# Minibinder variants against SsuB 1

The target is aliphatic sulfonates import ATP-binding protein SsuB 1, from Pseudomonadota.

Target sequence: MKIQIDEKSFEGRGVLGEIEFELEKGSPSVICGPSGCGKSTLLRLIAGLDEDFKGEISPRAGKVGFVFQEPQLLPWRSVRANIELVCNVDEACLIDGLLVEVGLEGQGDVMASKLSLGMARRVALARALVIKPEILILDEPFVSLDPKRAESLRKLTYNLISKHQLKALFVTHISQEAIQMGHQIHILGGQPSRIDKTIEVPMSADQRFNSTFVQTYLAENEALFAFS

Starting binder sequence: MELLKKKMFQPENELLNMAGFTAYWLVQKYLNTDDPEEKEEVKKDYENRIEYQKEKHGGDDEHDVIIALREVKAIVFQ

In silico complex, binder last:
């Protein structure tokens, strides 16, 4: 998928300027930038939820899976019922297999109100995958988890993107997450927001989840993530 | 559906955008289900979602998210 945005405005104010990059299967990209820089606006354009911009996104996204900062589950419904909300009859048969893949085997009948945040986010990930999306969009998906649980979820998410050969786009303000998840990291800046720089992260999957490699990379590249 | 997207997926309102996805899924389920009992269950889920969102905003019926959810309800579930 090739993303080319020449201009996006709201109520006469420029929000996004020139933004150009590509999404490839199994090769996640990350968007970083200061708060309020238009990251959510960019995600909406890519998802086809907003078509009012100058530029072109081609091919158009077919099915899009979303993972939000808040899981957006119905607390009065089971894990399975929450996933069934987004799928058709044929897709419902995939639910138990996806629950295994996200580490929730046998949890389909648990009420969503009983879930920890980490478990709720794993349900949201299964919900995003059940429709067999062409692109997975994740908006700050690891926020407010303790470090060990966030690391586990990042590794799981990364491996699922590779296994399912998904196009994937992450939004985060946390440099460690950007390095672990992104093969390319696009730093937004300016007003209207544009890509200030693109960082290539040539780490293997094993290196991305090795604390020594990650901390060394962060230390050597600290200035690249000094924004806002 | 275009009207729903326009009301629920407002570009500078992240809270409305997040709430809009669940509303969008519930509306799609309602419209694609022929069983009257299932339609009623989905409608109840939507109503419960409004109350859930209202509680998150201190019971404020005038919050932008609550207004938008109620406008969609009036169009779709009548």
């Amino acid at each position: 998928m090739k993303i080319q945005i020449d201009e996006k405005s709201f109520e006469g104010r420029g929000v996004l300027g020139e933004i150009e990059f590509e999404l490839e299967k199994g090769s996640p990209s990350v968007i970083c930038g200061p708060s309020g820089c238009g990251k959510s606006t960019l995600l909406r354009l890519i998802a086809g939820l907003d078509e009012d911009f100058k530029g072109e996104i081609s091919p158009r996204a077919g099915k899009v899976g979303f993972v939000f900062q808040e899981p957006q589950l119905l607390p009065w419904r089971s894990v399975r019922a929450n996933i069934e909300l987004v799928c058709n009859v044929d897709e419902a048969c995939l639910i138990d297999g996806l629950l295994v893949e996200v580490g929730l085997e046998g949890q389909g009948d648990v009420m969503a109100s009983k879930l920890s945040l980490g478990m709720a986010r794993r349900v949201a990930l299964a919900r995003a995958l059940v429709i067999k999306p062409e692109i997975l969009i994740l908006d700050e998906p690891f926020v407010s988890l303790d470090p060990k649980r966030a690391e586990s979820l990042r590794k799981l998410t990364y491996n699922l993107i590779s296994k399912h050969q998904l196009k994937a786009l992450f939004v985060t303000h946390i440099s460690q997450e950007a390095i672990q998840m992104g093969h390319q990291i696009h730093i937004l800046g300016g007003q209207p927001s544009r890509i200030d720089k693109t960082i290539e992260v040539p780490m293997s999957a094993d290196q991305r989840f090795n604390s020594t490699f990650v901390q060394t990379y962060l230390a050597e590249n600290e200035a690249l993530f000094a924004f806002s | 559906m275009e009207l729903l997207k326009k009301k629920m997926f407002q570009p500078e309102n992240e809270l409305l955008n997040m709430a809009g996805f669940t509303a969008y899924w519930l509306v799609q389920k309602y419209l694609n289900t022929d069983d009257p009992e299932e339609k009623e269950e989905v409608k109840k889920d939507y109503e419960n979602r409004i109350e859930y969102q209202k509680e998150k905003h201190g019971g404020d019926d005038e919050h932008d998210v609550i207004i938008a959810l109620r406008e969609v309800k009036a169009i779709v579930f009548q």

All structures and binding outcomes here are computed predictions, not measurements.

## Binder helices 2 and 3

The first variant puts asparagine in place of Thr22, in binder helix 2, and predicted binding holds about steady. Threonine only grazes the target's Gln72 and Leu74, whereas asparagine hydrogen bonds to Gln72. The binder's Arg49 loses its own bond to that glutamine, so the change may amount to a trade of partners. New contacts from binder Lys5 and Glu12 bring no clear benefit, and the starting design remains the incumbent, the best design so far.

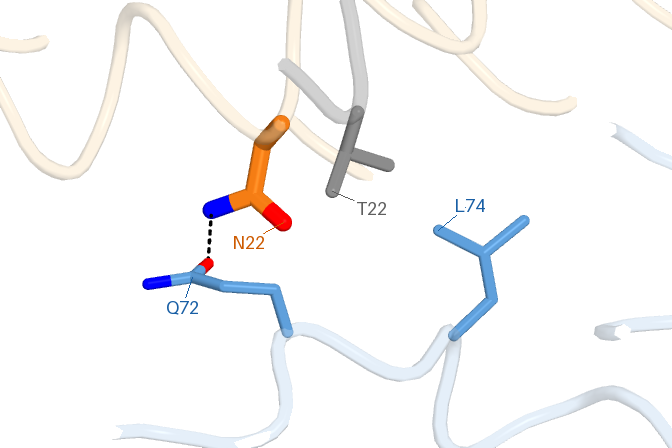
Asparagine (orange) in place of Thr22 (gray), with the target's Gln72 and Leu74 in blue. Throughout, dashed lines are the polar contacts of just the one model drawn; the discussion ignores those that don't recur across predictions.

With asparagine in place of Asp45, in helix 3, the binder is predicted to bind worse than the incumbent. Aspartate lies against the target's Leu74, hydrogen bonds to Trp76 and forms a salt bridge with Arg77. Asparagine is similar in size but neutral, so losing the charge pair is a plausible cause, although the variant cannot be placed reliably enough to check. Asp45 stays.

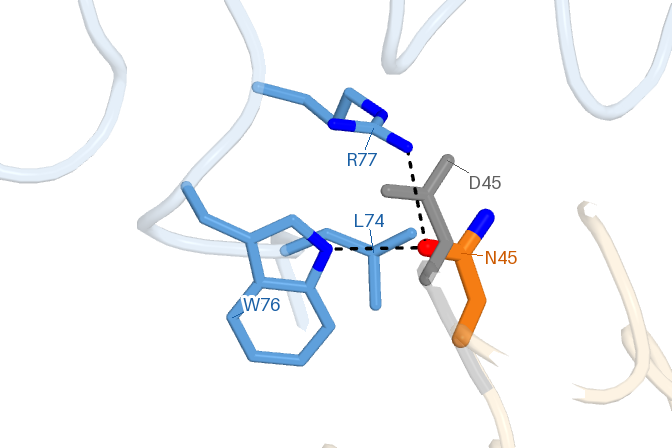
Asparagine in place of Asp45, with the target's Leu74, Trp76 and Arg77.

Relative to the incumbent, tyrosine in place of Phe21, in binder helix 2, seems to favor complex formation in the model. The ring keeps its hydrophobic contacts with the target's Leu49, Phe66 and Phe68 and now also reaches Arg44. Elsewhere, binder Lys5 gains a hydrogen bond to the backbone of target Gly48 and a contact with Leu49, while binder Gln10 meets target Phe10. The benefit may owe as much to these adjustments as to the added hydroxyl. This variant becomes the incumbent.

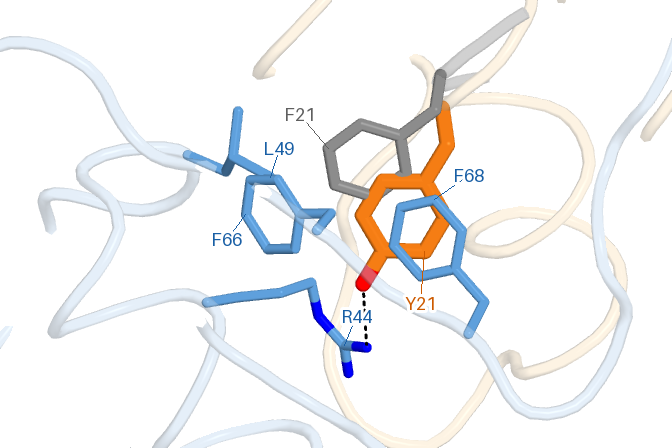
Tyrosine in place of Phe21, with the target's Arg44, Leu49, Phe66 and Phe68.

## The binder's first loop and the target's leucines

When the binder takes leucine in place of Pro11, in the loop after helix 1, its hold on the target is expected to weaken. Proline rests on the target's Phe10, but leucine finds no lasting partner and the binder shifts. Binder Lys5 loses target Gly48 and Leu49, and binder Phe9 loses target Arg44. New contacts from the binder's Thr22 and Lys56 apparently fail to compensate, and the mutation is dropped.

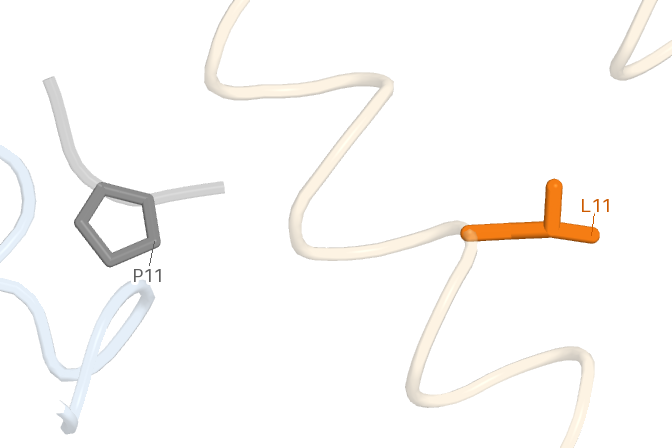
Leucine in place of Pro11, with the old binder laid onto the new pose.

Tyrosine in place of Leu26, in binder helix 2, is predicted to be highly detrimental to binding. Leucine makes a nonpolar contact with Leu85 on a target helix, whereas the tyrosine variant has no dependable bound arrangement. A longer, rigid ring with a polar tip may simply not fit here. The incumbent keeps Leu26.

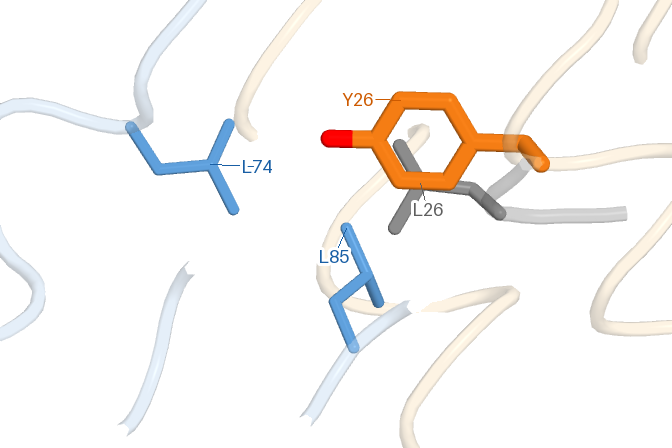
Tyrosine in place of Leu26, with the target's Leu74 and Leu85.

The binder with tyrosine in place of Phe9, in helix 1, is modelled to grip the target far less tightly than the incumbent. Phenylalanine sits against the target's Arg44 and Leu49, and with tyrosine the binder's position becomes uncertain. The only addition is a hydroxyl, which suggests that this site lacks either the room or a hydrogen-bond partner for it. Phe9 is retained.

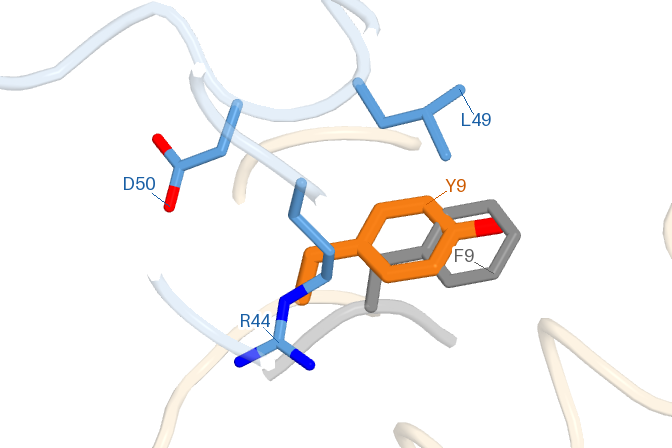
Tyrosine in place of Phe9, with the target's Arg44, Leu49 and Asp50.

The takeaway for tyrosine in place of Lys29, in binder helix 2, is that predicted binding deteriorates sharply. Lysine lies along the target's Leu85 and hydrogen bonds to the backbone of Glu84 and Cys87. The variant yields no trustworthy complex, but a stiff ring is presumably a poor substitute for a flexible chain whose amine can reach backbone carbonyls. The incumbent stands.

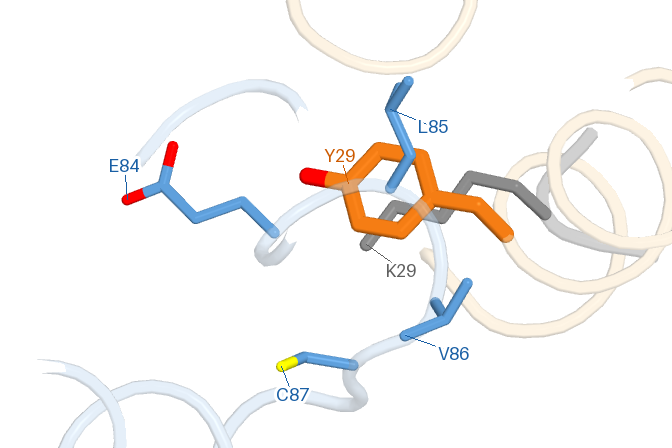
Tyrosine in place of Lys29, with the target's Glu84, Leu85, Val86 and Cys87.

With phenylalanine in place of Glu12, in its first loop, the binder is expected to bind worse than the incumbent. Glutamate forms a salt bridge with the target's Arg13, while the uncharged ring makes no stable contact. Binder Thr22 gains contacts, but Lys5 loses target Gly48 and Leu49, and binder Phe9 loses target Arg44. As with Leu11, a bulky hydrophobic residue in this loop appears to unsettle helix 1. Glu12 stays.

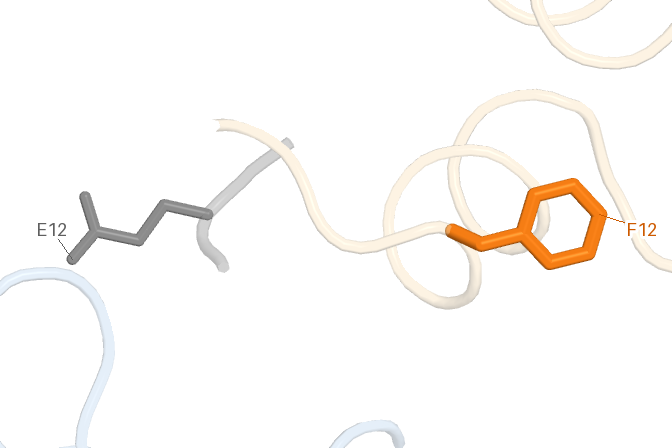
Phenylalanine in place of Glu12, with the old binder laid onto the new pose.

## Around the target's Arg44 and Leu49

Relative to the incumbent, aspartate in place of Asn17, in binder helix 2, is computed to disfavor complex formation. Both side chains touch the target's Arg44, and aspartate adds a salt bridge to it. Binder Lys56 also pairs with target Glu70. However, the binder's Lys5, Gln10 and Met18 lose their respective contacts with the target's Gly48, Phe10 and Phe68. These losses may outweigh the new charge pairs, and the mutation is not kept.

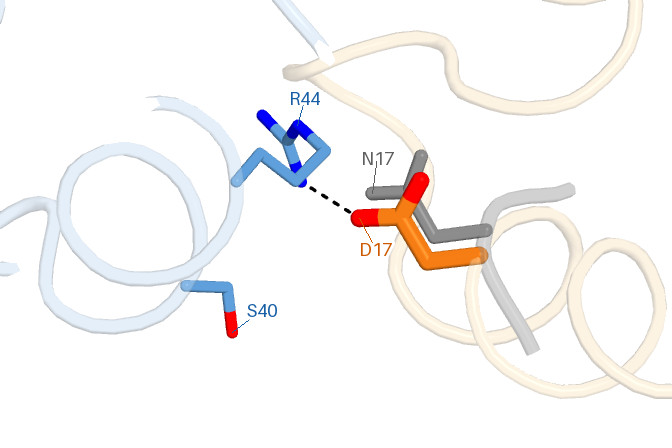
Aspartate in place of Asn17, with the target's Ser40 and Arg44.

With tryptophan in place of Tyr24, also in binder helix 2, contact with the target is predicted to weaken. Tyrosine leans on the target's Leu49, which the larger indole only brushes. The binder's Gln10, Met18 and Thr22 also lose contacts with target Phe10, Phe68 and Gln72, respectively, although binder Lys56 gains a salt bridge to target Glu70. The extra bulk seems to disturb the surrounding fit, so Tyr24 remains.

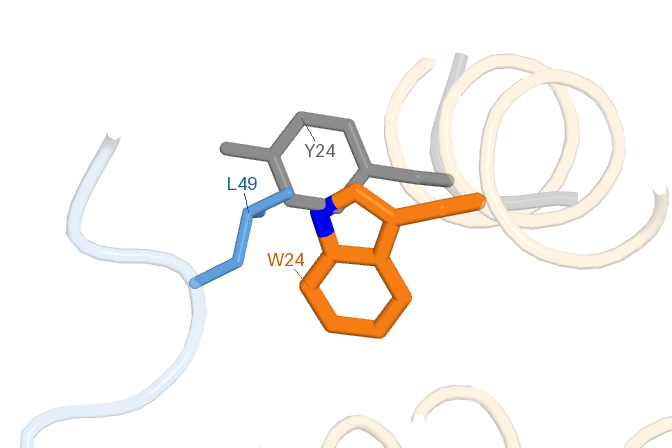
Tryptophan in place of Tyr24, with the target's Leu49.

Threonine in place of Pro11, in the binder's first loop, is predicted to be highly beneficial for binding. Where proline rests on the target's Phe10, threonine only skims Phe10 and Arg44, so the gains appear to lie with its neighbors. Binder Gln10 moves from target Phe10 to Asp50, binder Glu12 takes up the contact with Phe10, and binder Asn17 hydrogen bonds to target Arg44. Removing proline's rigid ring is not enough, since leucine does that too. A small polar residue may let the loop settle in a way that leucine does not. This variant becomes the incumbent, with Tyr21 carried along.

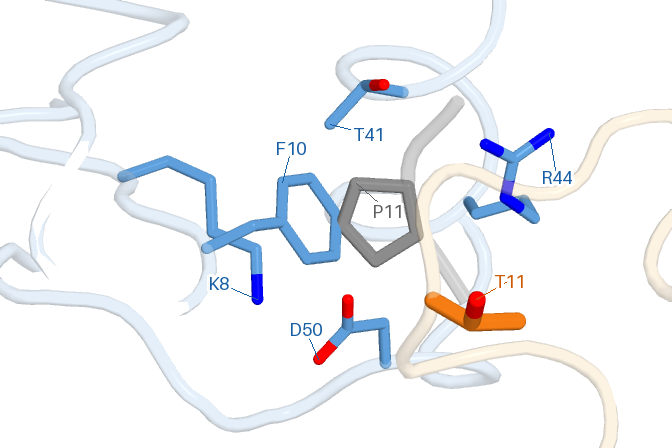
Threonine in place of Pro11, with target residues including Phe10, Arg44 and Asp50.

## The target's Trp76 loop and the wider binder surface

The binder with tyrosine in place of Arg49, in helix 3, is expected to grip the target more tightly than the incumbent. Arginine hydrogen bonds to the target's Gln72 and lies against Trp76. Tyrosine keeps only the Trp76 contact, while the backbone of binder Thr11 gains a hydrogen bond to target Arg44. An aromatic ring may suit the tryptophan better, though the contacts do not settle the cause. Tyr49 joins Thr11 and Tyr21 in the new incumbent.

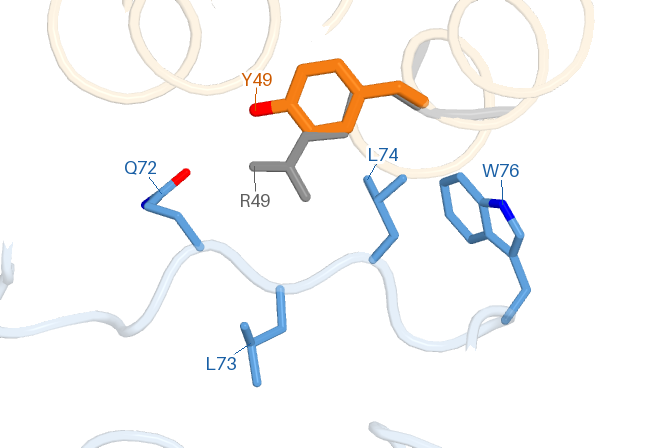
Tyrosine in place of Arg49, with the target's Gln72, Leu73, Leu74 and Trp76.

For aspartate in place of Glu12, in the binder's first loop, the takeaway is that computed binding changes little. The shorter acid still touches the target's Phe10 but loses the salt bridge to Arg13. That bridge therefore looks dispensable in this design, and the earlier penalty for phenylalanine may reflect more than its loss. The incumbent keeps Glu12.

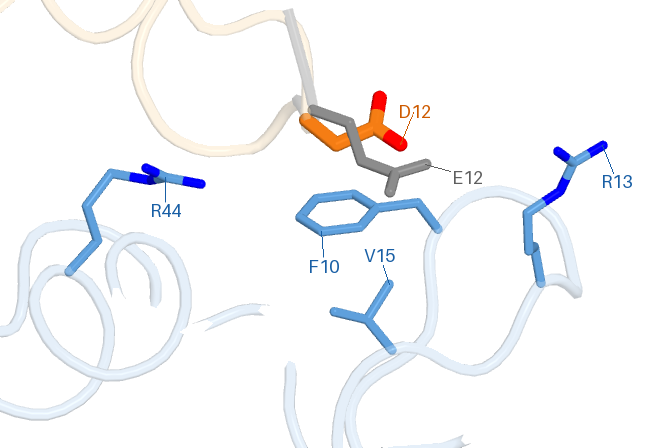
Aspartate in place of Glu12, with the target's Phe10, Arg13, Val15 and Arg44.

With aspartate in place of Ile75, in helix 4, the binder is predicted to bind about as well as the incumbent. Neither residue is in sustained contact with the target, which likely explains why so large a chemical change matters so little to the prediction. The mutation is not carried forward.

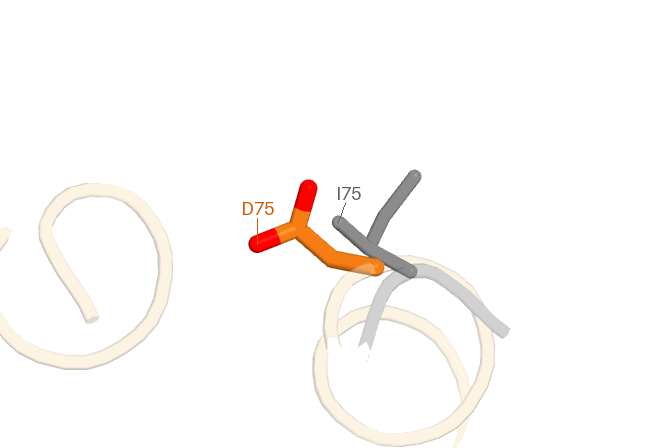
Aspartate in place of Ile75, with no target residue near enough to be drawn.

Phenylalanine in place of Tyr21, a return to the starting residue in binder helix 2, seems to leave modelled complex formation essentially unaffected. Both rings nestle against the target's Leu49, Phe66 and Phe68, and in this incumbent tyrosine no longer reaches Arg44. Its earlier advantage thus appears to depend on the rest of the binder, with the aromatic ring as the lasting contribution. Tyr21 stays.

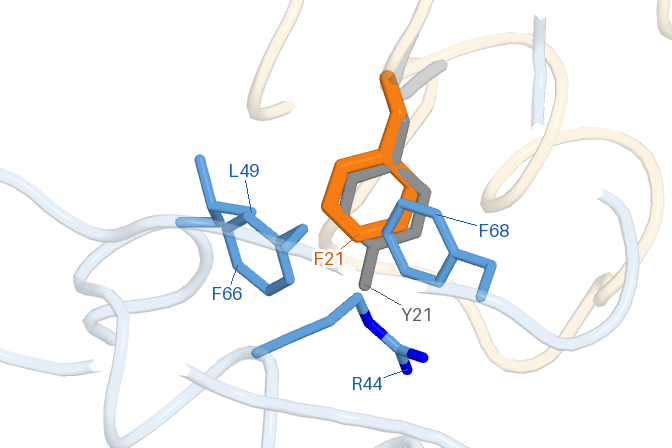
Phenylalanine in place of Tyr21, with the target's Arg44, Leu49, Phe66 and Phe68.

When binder helix 3 carries serine in place of Asn48, predicted binding persists roughly unchanged. Both small polar side chains touch the target's Trp76, suggesting that this contact does not need the amide. The incumbent is retained.

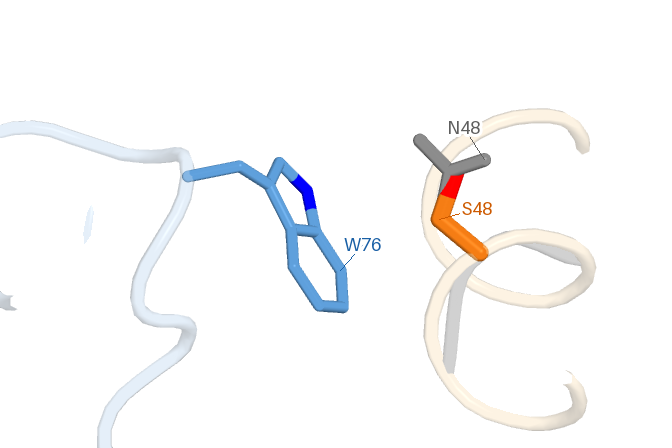
Serine in place of Asn48, with the target's Trp76.

## The whole interface

The best design has threonine in place of Pro11, tyrosine in place of Phe21 and tyrosine in place of Arg49. It is predicted to bind far better than the start, and its interface is modelled with confidence.

Final binder sequence: MELLKKKMFQTENELLNMAGYTAYWLVQKYLNTDDPEEKEEVKKDYENYIEYQKEKHGGDDEHDVIIALREVKAIVFQ

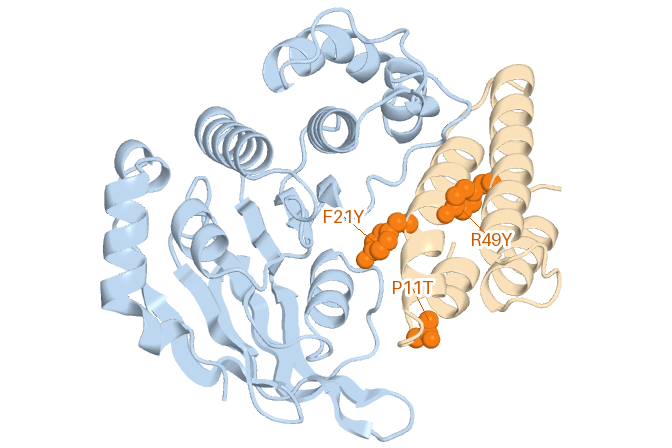
The final complex, with the target in pale blue, the binder in pale orange and the side chains that differ from the start as orange spheres.

The predictions favor a hydrophobic face on binder helix 2. Position 21 takes either tyrosine or phenylalanine against the target's Leu49, Phe66 and Phe68. The binder's Met18 and Trp25, neither of them varied, extend this face, along with Tyr24 and Leu26. Binder Lys29 adds hydrogen bonds to the target's backbone.

On binder helix 3, they favor an acid at position 45 facing target Arg77, and tyrosine at 49, which joins binder Tyr52 against target Trp76. Near the target's Arg44, the preferred binder residues are phenylalanine at 9, a small polar threonine at 11 and neutral asparagine at 17. Binder position 12 accepts either acid, 48 accepts serine and 75 accepts aspartate.

The predictions argue most strongly against tyrosine at binder positions 9, 26 and 29. They also disfavor bulky hydrophobic residues at 11 and 12, a larger ring at 24, adding a negative charge at 17 and removing the one at 45.